Designing an antibody Fv against a Mesorhizobium methyltransferase

The target is a SET domain-containing protein-lysine N-methyltransferase from Mesorhizobium.

Target sequence: MGDKVFDRSNSVYVKNVPRKGRGVFSNISFNVGEVIERAPTWGFDDAVAKLLNDTELFEYYFVREHMQPMKELIARYVVFGFISIVNHSINPNTKIVWADEESGTWASIVAIKNIEVDQEITHHYTNIRAYPRGIKFVE

Starting Fv, with VH and VL each numbered sequentially: VH: DVQLQESGPSLVKPSQTLSLTCSVTGDSFRVRSISWIRKFPGNRLEYMGYVGDKQETYYNPSLKSRISITRDTSKNQYYLDLNSVTTEDTATYYCANRSQYYWGQGTLVTVSA VL: DIVLTQSPATLSVTPGNSVSLSCRASQSVGDLLHWYQQKSHESPRLLIKFASSRLSGIPSRFSGSGSGTDFTLSINSVETEDFGMYFCQQRYKDHATFGGGTKLEIK

Backbone model:
Amino acid sequence: MGDKVFDRSNSVYVKNVPRKGRGVFSNISFNVGEVIERAPTWGFDDAVAKLLNDTELFEYYFVREHMQPMKELIARYVVFGFISIVNHSINPNTKIVWADEESGTWASIVAIKNIEVDQEITHHYTNIRAYPRGIKFVE
Amino acid sequence: DVQLQESGPSLVKPSQTLSLTCSVTGDSFRVRSISWIRKFPGNRLEYMGYVGDKQETYYNPSLKSRISITRDTSKNQYYLDLNSVTTEDTATYYCANRSQYYWGQGTLVTVSA
Amino acid sequence: DIVLTQSPATLSVTPGNSVSLSCRASQSVGDLLHWYQQKSHESPRLLIKFASSRLSGIPSRFSGSGSGTDFTLSINSVETEDFGMYFCQQRYKDHATFGGGTKLEIK
């Protein structure tokens, strides 16, 4: 194995954020459009999601937006990466980009603003679970 | 083995804020979210809301303007604040984990002038 | 809100007899319904998850059935330690409402 540049292992870090628990922070600068992480996923349907909603894992899976309504189809994913630890913001500095490939569904977290060293990486939680209409996240 | 314990005042005056603490001990890593549930005189249970490991919250719409549920993970403590209480808020208050398998023993809070 | 109606409100029984407690939901909750027991001066105790899945350590005389809107908790050969309140709860929505309870008391 030759020399490796471990930019992902050196590009972000995890630390405890008062009141919020863990957060993911930048260790380098990111420009708009840069991919911070690309991670493999495991997809599951609504029936499995309802079981997970009764566990401590309920906040740690994602619902893909903009998919056609597919009640019996896979539309929920566990993401095996730092993406799963990233906190919510109404004014996020990243977005999630999904890619369906022969190797499976992948999720990437992509900068939508310039991100400076030690800035927290955030995205907008749109619908992790079915919430009643009008319920707001607390930042 | 996990233990949950509610603590706080047993008597609160109307218009004040009711503040309770849920302390998690034992295998506390098994508890990463806390729900608050209260039982009124007459045995009616009301789900109040939760706070999750990623700071996601849910509040019962009937309480939404008055309730705050927060946590301090460094202390394994979770907090309930209920503002502007009335005598209708007299109840036994419980904390429970996400699956509601682990419950605290409950604390009776009376709201009275 | 999903309303859960439990019946009867009170059920008097002689130990050794069997009983059934009803929980009816105002809309389908699939099988996302749980049953709790609460004895005097105790916290609620989870008995059954997902309509029919008895938790480890719960006596086999307790069983649950149903789906959608109609659910039943059955207790075969009631024992003296079984007296107390029984609540159903739906976990289909985040506002995880409880039923009004059934009091099981000695006849």

All structures and binding changes here are computational predictions, not measurements.

Design 1. The substitution is N to D at VH position 97, in CDR-H3, where the asparagine only grazes target E56. For predicted binding, is this variant an upgrade or a downgrade? Result: A downgrade. The Fv can no longer be placed reliably on the target, so there are no new contacts to read. A negative charge near target E56 may be unwelcome. The starting Fv remains the working design.

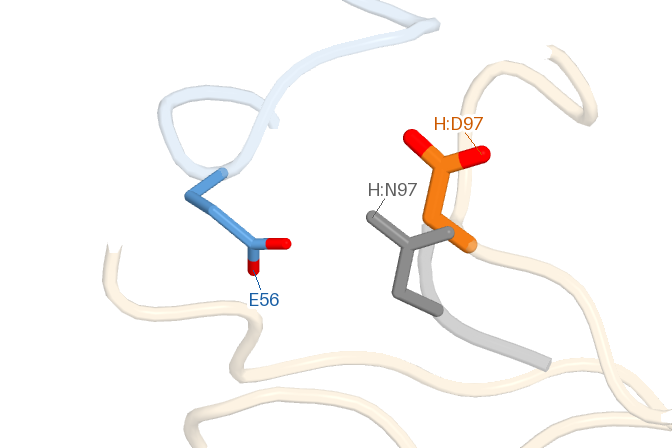
VH N97D with target E56, showing the old side chain in gray, the new one in orange and the target in blue. Only one of the repeated predictions is pictured each time, with dashes for its possible hydrogen bonds; the text counts only contacts that most of the models share.

Design 2. R changes to S at VH position 30, in CDR-H1. The arginine makes only glancing contact with target E56. Does this variant lose predicted affinity? Result: No, predicted affinity is preserved. Serine is just as marginal to the interface, though VH K54 loses a backbone hydrogen bond to target E59 and its packing against target I85. Position 30 seems too peripheral for its charge to matter much. The substitution is not kept.

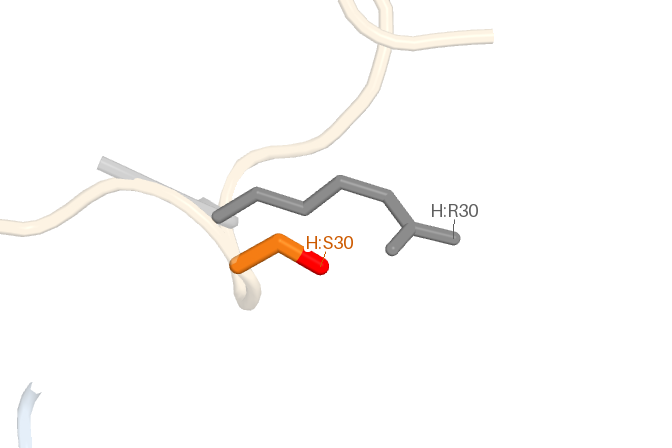
VH R30S, with no target residue near enough to be drawn.

Design 3. Assume D to E is introduced at VH position 53, in CDR-H2. The aspartate forms a salt bridge with target R22, hydrogen-bonds through its backbone to target E59, and both hydrogen-bonds to and rests against target Y60. Is binding predicted to drop? Result: Yes, it is predicted to drop sharply. No dependable binding geometry emerges. Glutamate keeps the charge but is one carbon longer, which suggests that the exact reach of the side chain matters here. The working design is unchanged.

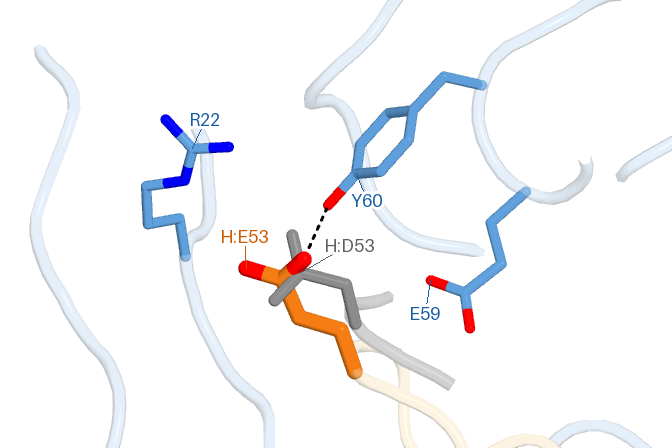
VH D53E with target R22, E59 and Y60.

Design 4. This design combines T to K at VH position 57 with Y to W at VH position 59, both in CDR-H2. The threonine brushes target K136, and the tyrosine has no consistent target contact. Would the pair hurt the Fv's modelled grip? Result: No, it is predicted to improve it. VH K57 makes a backbone-to-backbone hydrogen bond with target K136, while VH W59 also lacks a lasting contact. VH Q55 leaves target R19 for E59, N87 and H88, and VH S33 loses a hydrogen bond to target E56. The loop may sit better along the target strand containing K136, but neither substitution can be credited alone. This becomes the working design.

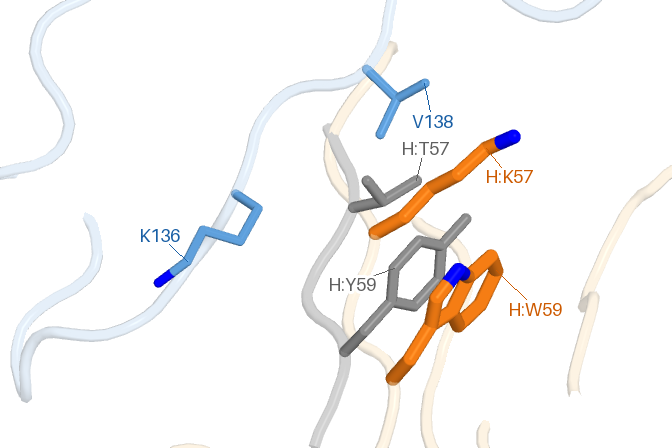
VH T57K and Y59W with target K136 and V138.

Design 5. R changes to H at VH position 32, in CDR-H1, and G to L at VH position 52, in CDR-H2. The arginine lies against target E56 and hydrogen-bonds to it through the backbone, while the glycine just reaches target E59. Is predicted binding upgraded or downgraded? Result: A large downgrade. The placement of the Fv becomes uncertain. Leucine may crowd a turn suited to glycine, or histidine may be a poorer neighbor for acidic target E56; the two effects cannot be separated. Both substitutions are discarded.

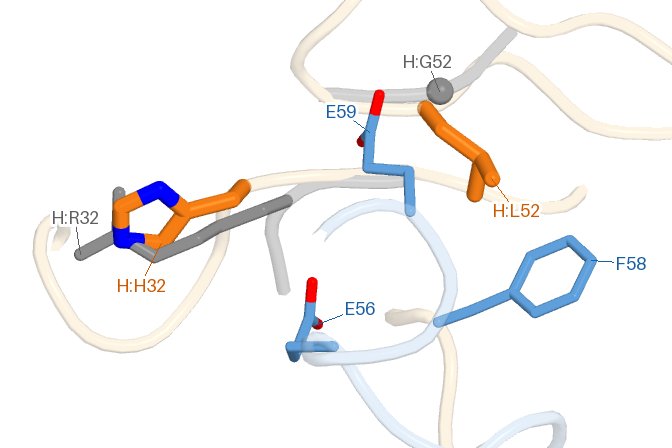
VH R32H and G52L with target E56, F58 and E59.

Design 6. The substitution is S to G at VH position 33, in CDR-H1, where the serine backbone hydrogen-bonds to target E56. Does this variant lose computed affinity? Result: Yes, the computed loss is large. The model cannot settle on a complex. Glycine could in principle make the same backbone bond, so that contact does not explain the result. Removing the side chain may leave the loop too flexible. The working design keeps serine.

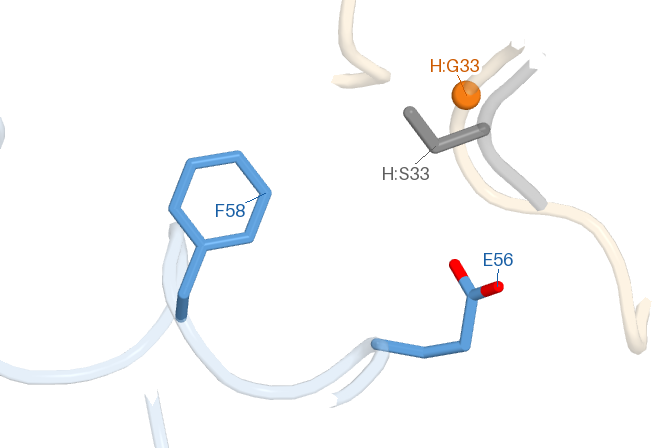
VH S33G with target E56 and F58.

Design 7. Assume S to V at VH position 33, together with R to I at VL position 91, in CDR-L3. The serine has its backbone bond to target E56, and the arginine forms a salt bridge with target D54. Is binding predicted to drop? Result: No, it is predicted to stay about level. The Fv shifts on the target, bringing VH V33 against target E56 and F58, and VL I91 against target R133. VH D72 gains a salt bridge with target R19, while VH K54 and Q55 give up some hydrogen bonds. The new contacts may offset the lost ones. Taken with design 6, this hints that position 33 needs a side chain, though not necessarily a hydroxyl. Neither substitution is carried forward.

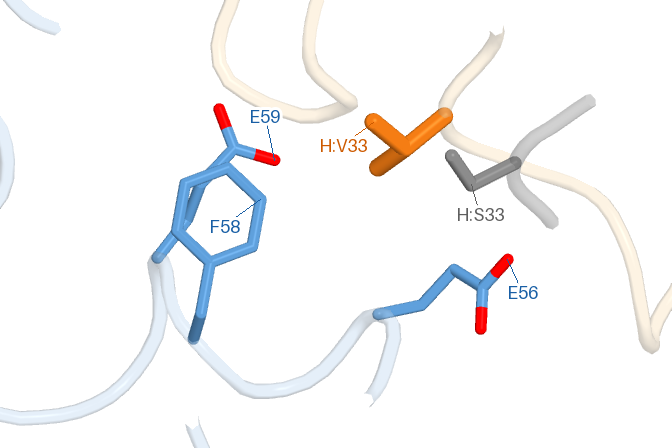
VH S33V with target E56, F58 and E59.

Design 8. D changes to S at VH position 53, and N to Y at VH position 97. In the working design, the aspartate hydrogen-bonds to target Y60 and, through its backbone, to target E59. The asparagine is at the edge of target E56. Would this variant hurt the modelled grip? Result: Yes, predicted binding weakens greatly. No trustworthy structure of the complex results. Serine lacks the carboxylate and tyrosine adds considerable bulk. Either could be responsible, since both positions have already proved sensitive on their own. The working design stands.

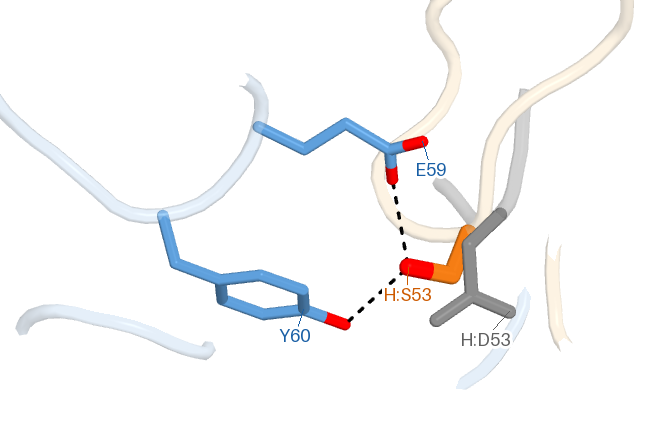
VH D53S with target E59 and Y60.

Design 9. The only substitution is D to R at VH position 53, replacing the aspartate that bonds to target E59 and Y60. For predicted binding, is this an upgrade or a downgrade? Result: A steep downgrade. The Fv moves, and the arginine hydrogen-bonds to the backbone of target E59, I85 and V86. It lies against target Y60 but no longer bonds to it. VH R32 picks up contacts with target E59 and Y60, whereas VH S33 loses its backbone bond to target E56, and VH K54 loses target Y60 and S84. As with glutamate, a longer side chain appears to disturb a fit that suits aspartate, even though it finds new partners. The substitution is dropped.

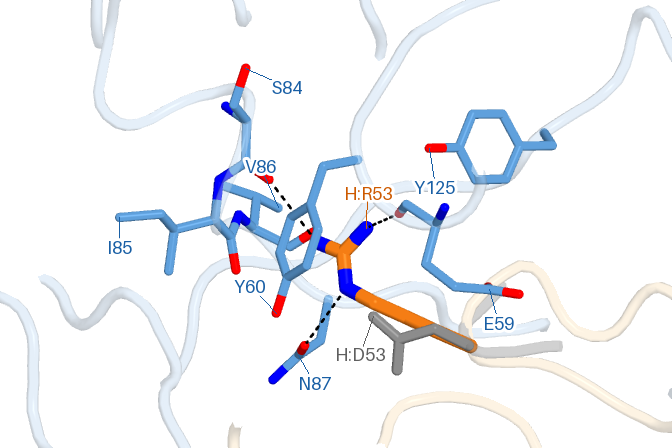
VH D53R, with the old binder overlaid on the new pose, beside target E59, Y60, S84, I85, V86, N87 and Y125.

Design 10. R changes to P at VL position 91, where the arginine pairs with target D54. Does this variant lose predicted affinity? Result: No, predicted affinity is about the same. Proline makes no persistent target contact. Elsewhere, VH D53 settles against target E56, and VL D94 comes away from target I135. In agreement with design 7, this salt bridge looks dispensable, perhaps because exposed charge pairs often contribute little. The working design retains arginine.

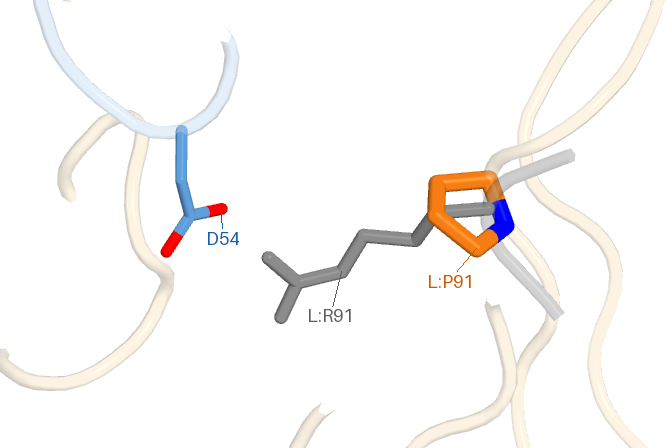
VL R91P with target D54.

Design 11. Assume E to L at VH position 56, in CDR-H2, and D to G at VL position 94, in CDR-L3. The glutamate lies against target F58, E59 and F137, with a backbone hydrogen bond to target E59. The aspartate rests on target I135. Is binding predicted to drop? Result: No, it is predicted to rise. VH L56 keeps the old contacts and adds target Y131 and I135, while VL G94 only skims target P132 and R133. VH S33 regains its hydrogen bond to target E56, and VH K54 trades bonds to target S84, V86 and Y125 for the backbone of target R22 and I85. Leucine plausibly suits this largely hydrophobic patch and avoids repulsion from target E59, although the glycine may also contribute. Both substitutions enter the working design.

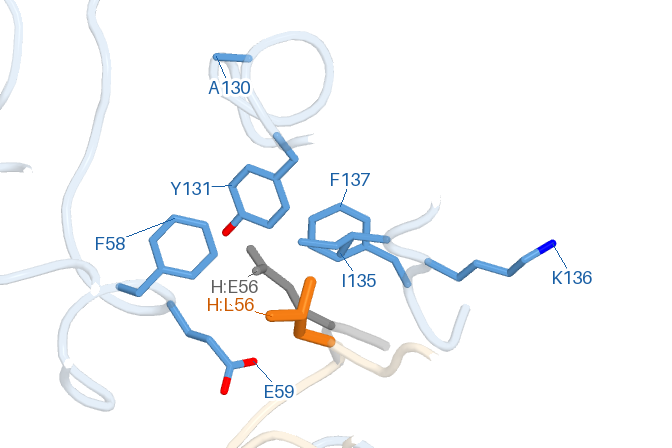
VH E56L with target F58, E59, A130, Y131, I135, K136 and F137.

Design 12. D changes to K at VH position 53, and Q to M at VH position 55. The aspartate contacts target E56 and bonds to target E59 and Y60. The glutamine lies against target K20, N87 and H88 and hydrogen-bonds to the backbone of target H88 and V138. Would the pair hurt the modelled grip? Result: Yes, predicted binding is much weaker. VH K53 retains only the backbone bond to target E59, and VH M55 only the contact with target K20. VH K54 also loses its bonds to target R22 and I85. Methionine cannot reproduce the hydrogen bonds of an amide, and lysine repeats the long, positive character of design 9, so either or both may be at fault. Neither is kept.

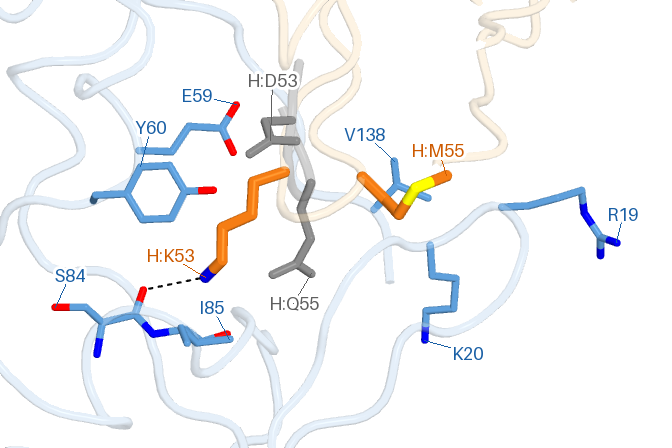
VH Q55M and D53K with target R19, K20, E59, Y60, S84, I85 and V138.

Design 13. The substitution is K to R at VH position 57. The lysine pairs backbone to backbone with target K136 and leans on target V138. Is predicted binding upgraded or downgraded? Result: An upgrade. Arginine preserves both interactions, adds packing against target K136 and hydrogen-bonds to the backbone of target R19. VH K54 loses packing with target E59, and VH L56 with target Y131. Since the charge is unchanged, the gain probably reflects the reach and hydrogen-bonding capacity of the guanidinium group. This is the new working design.

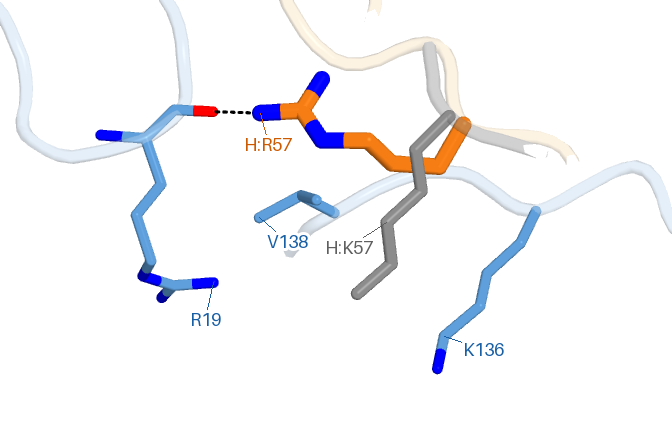
VH K57R with target R19, K136 and V138.

Design 14. Q changes to Y at VH position 55, and R to F at VH position 57. The glutamine nestles among target K20, N87, H88 and F137, with hydrogen bonds to target E59, H88 and V138. The arginine bonds to target R19 and K136 and contacts target V138. Does this variant lose computed affinity? Result: Yes, computed affinity falls. VH Y55 lies against target R19, K20, G21 and V138 but makes none of the glutamine's hydrogen bonds. VH F57 keeps the backbone pairing with target K136 and adds contact with target F137, but loses the bond to target R19. VH K54 also changes partners. Aromatic packing seems a poor exchange for the lost polar contacts, though the cost cannot be assigned to one position. The working design is unchanged.

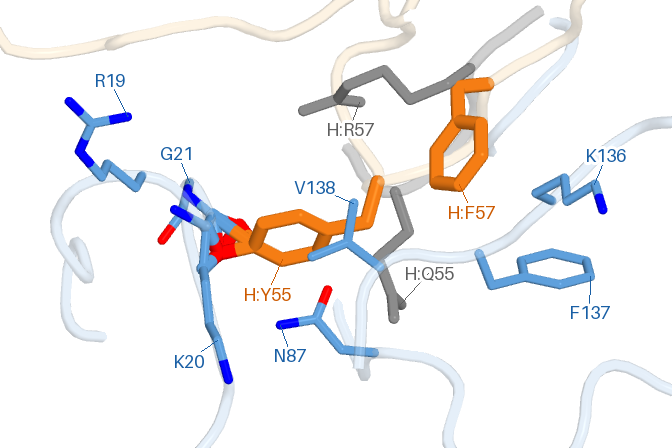
VH Q55Y and R57F with target R19, K20, G21, N87, K136, F137 and V138.

Design 15. Assume Y to I at VH position 58, in CDR-H2, where the tyrosine spreads across target R133, G134 and I135. Is binding predicted to drop? Result: No, it is predicted to rise. Isoleucine contacts only target I135, but its neighbors gain packing: VH W59 against target G134, VH Q55 against target V138 and VH K54 against target E59. The smaller, beta-branched side chain may let CDR-H2 lie closer along the target strand. The substitution is kept.

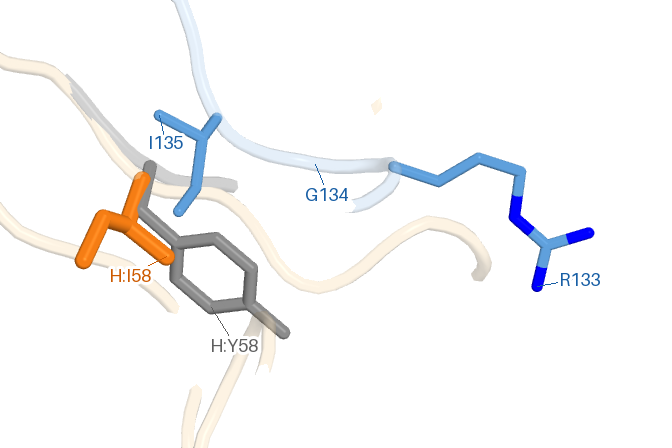
VH Y58I with target R133, G134 and I135.

Design 15 is the best overall. Relative to the start it carries VH E56L, T57R, Y58I and Y59W, plus VL D94G. Its predicted binding is far better than that of the starting Fv, and its interface is modelled with confidence.

Final sequence: VH: DVQLQESGPSLVKPSQTLSLTCSVTGDSFRVRSISWIRKFPGNRLEYMGYVGDKQLRIWNPSLKSRISITRDTSKNQYYLDLNSVTTEDTATYYCANRSQYYWGQGTLVTVSA VL: DIVLTQSPATLSVTPGNSVSLSCRASQSVGDLLHWYQQKSHESPRLLIKFASSRLSGIPSRFSGSGSGTDFTLSINSVETEDFGMYFCQQRYKGHATFGGGTKLEIK

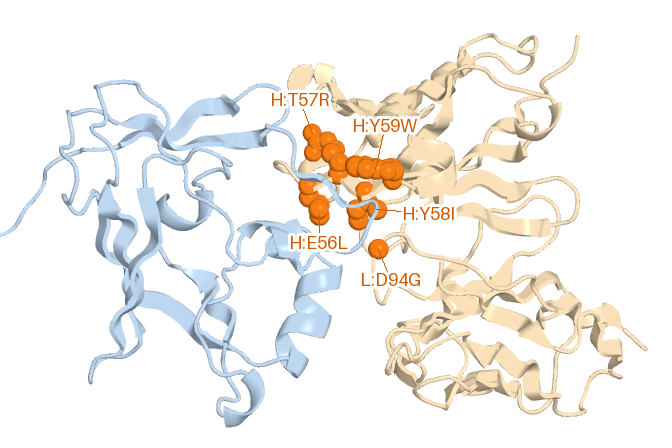
The whole final complex, with the target in pale blue, the binder in pale orange and side chains that differ from the start as orange spheres.

The predictions favor an interface carried by CDR-H2, with a polar stretch first. They prefer a short aspartate at VH 53, facing target E59 and Y60, and glutamine at VH 55, bonding to the backbone of target H88 and V138. Between them, VH K54 bonds to target R22, I85 and N87, although it was never varied. The favored designs continue with leucine at VH 56 against target F58 and F137, arginine at VH 57 reaching the backbone of target R19, and a compact hydrophobic residue at VH 58 on target I135. VH R57 and W59 pair their backbones with target K136 and G134. The leucine and tryptophan each arrived with another substitution, so their individual value is uncertain.

Around this core, VH R32, S33 and R98 meet target E56, and VL contacts target K50, L51 and D54. VH 30 and VL 91 tolerate the changes tried. The predictions argue against longer or positive side chains at VH 53, glycine at VH 33 and aspartate at VH 97. On the evidence of paired substitutions only, they also discourage replacing the VH 55 amide with methionine or tyrosine, and combining histidine at VH 32 with leucine at VH 52.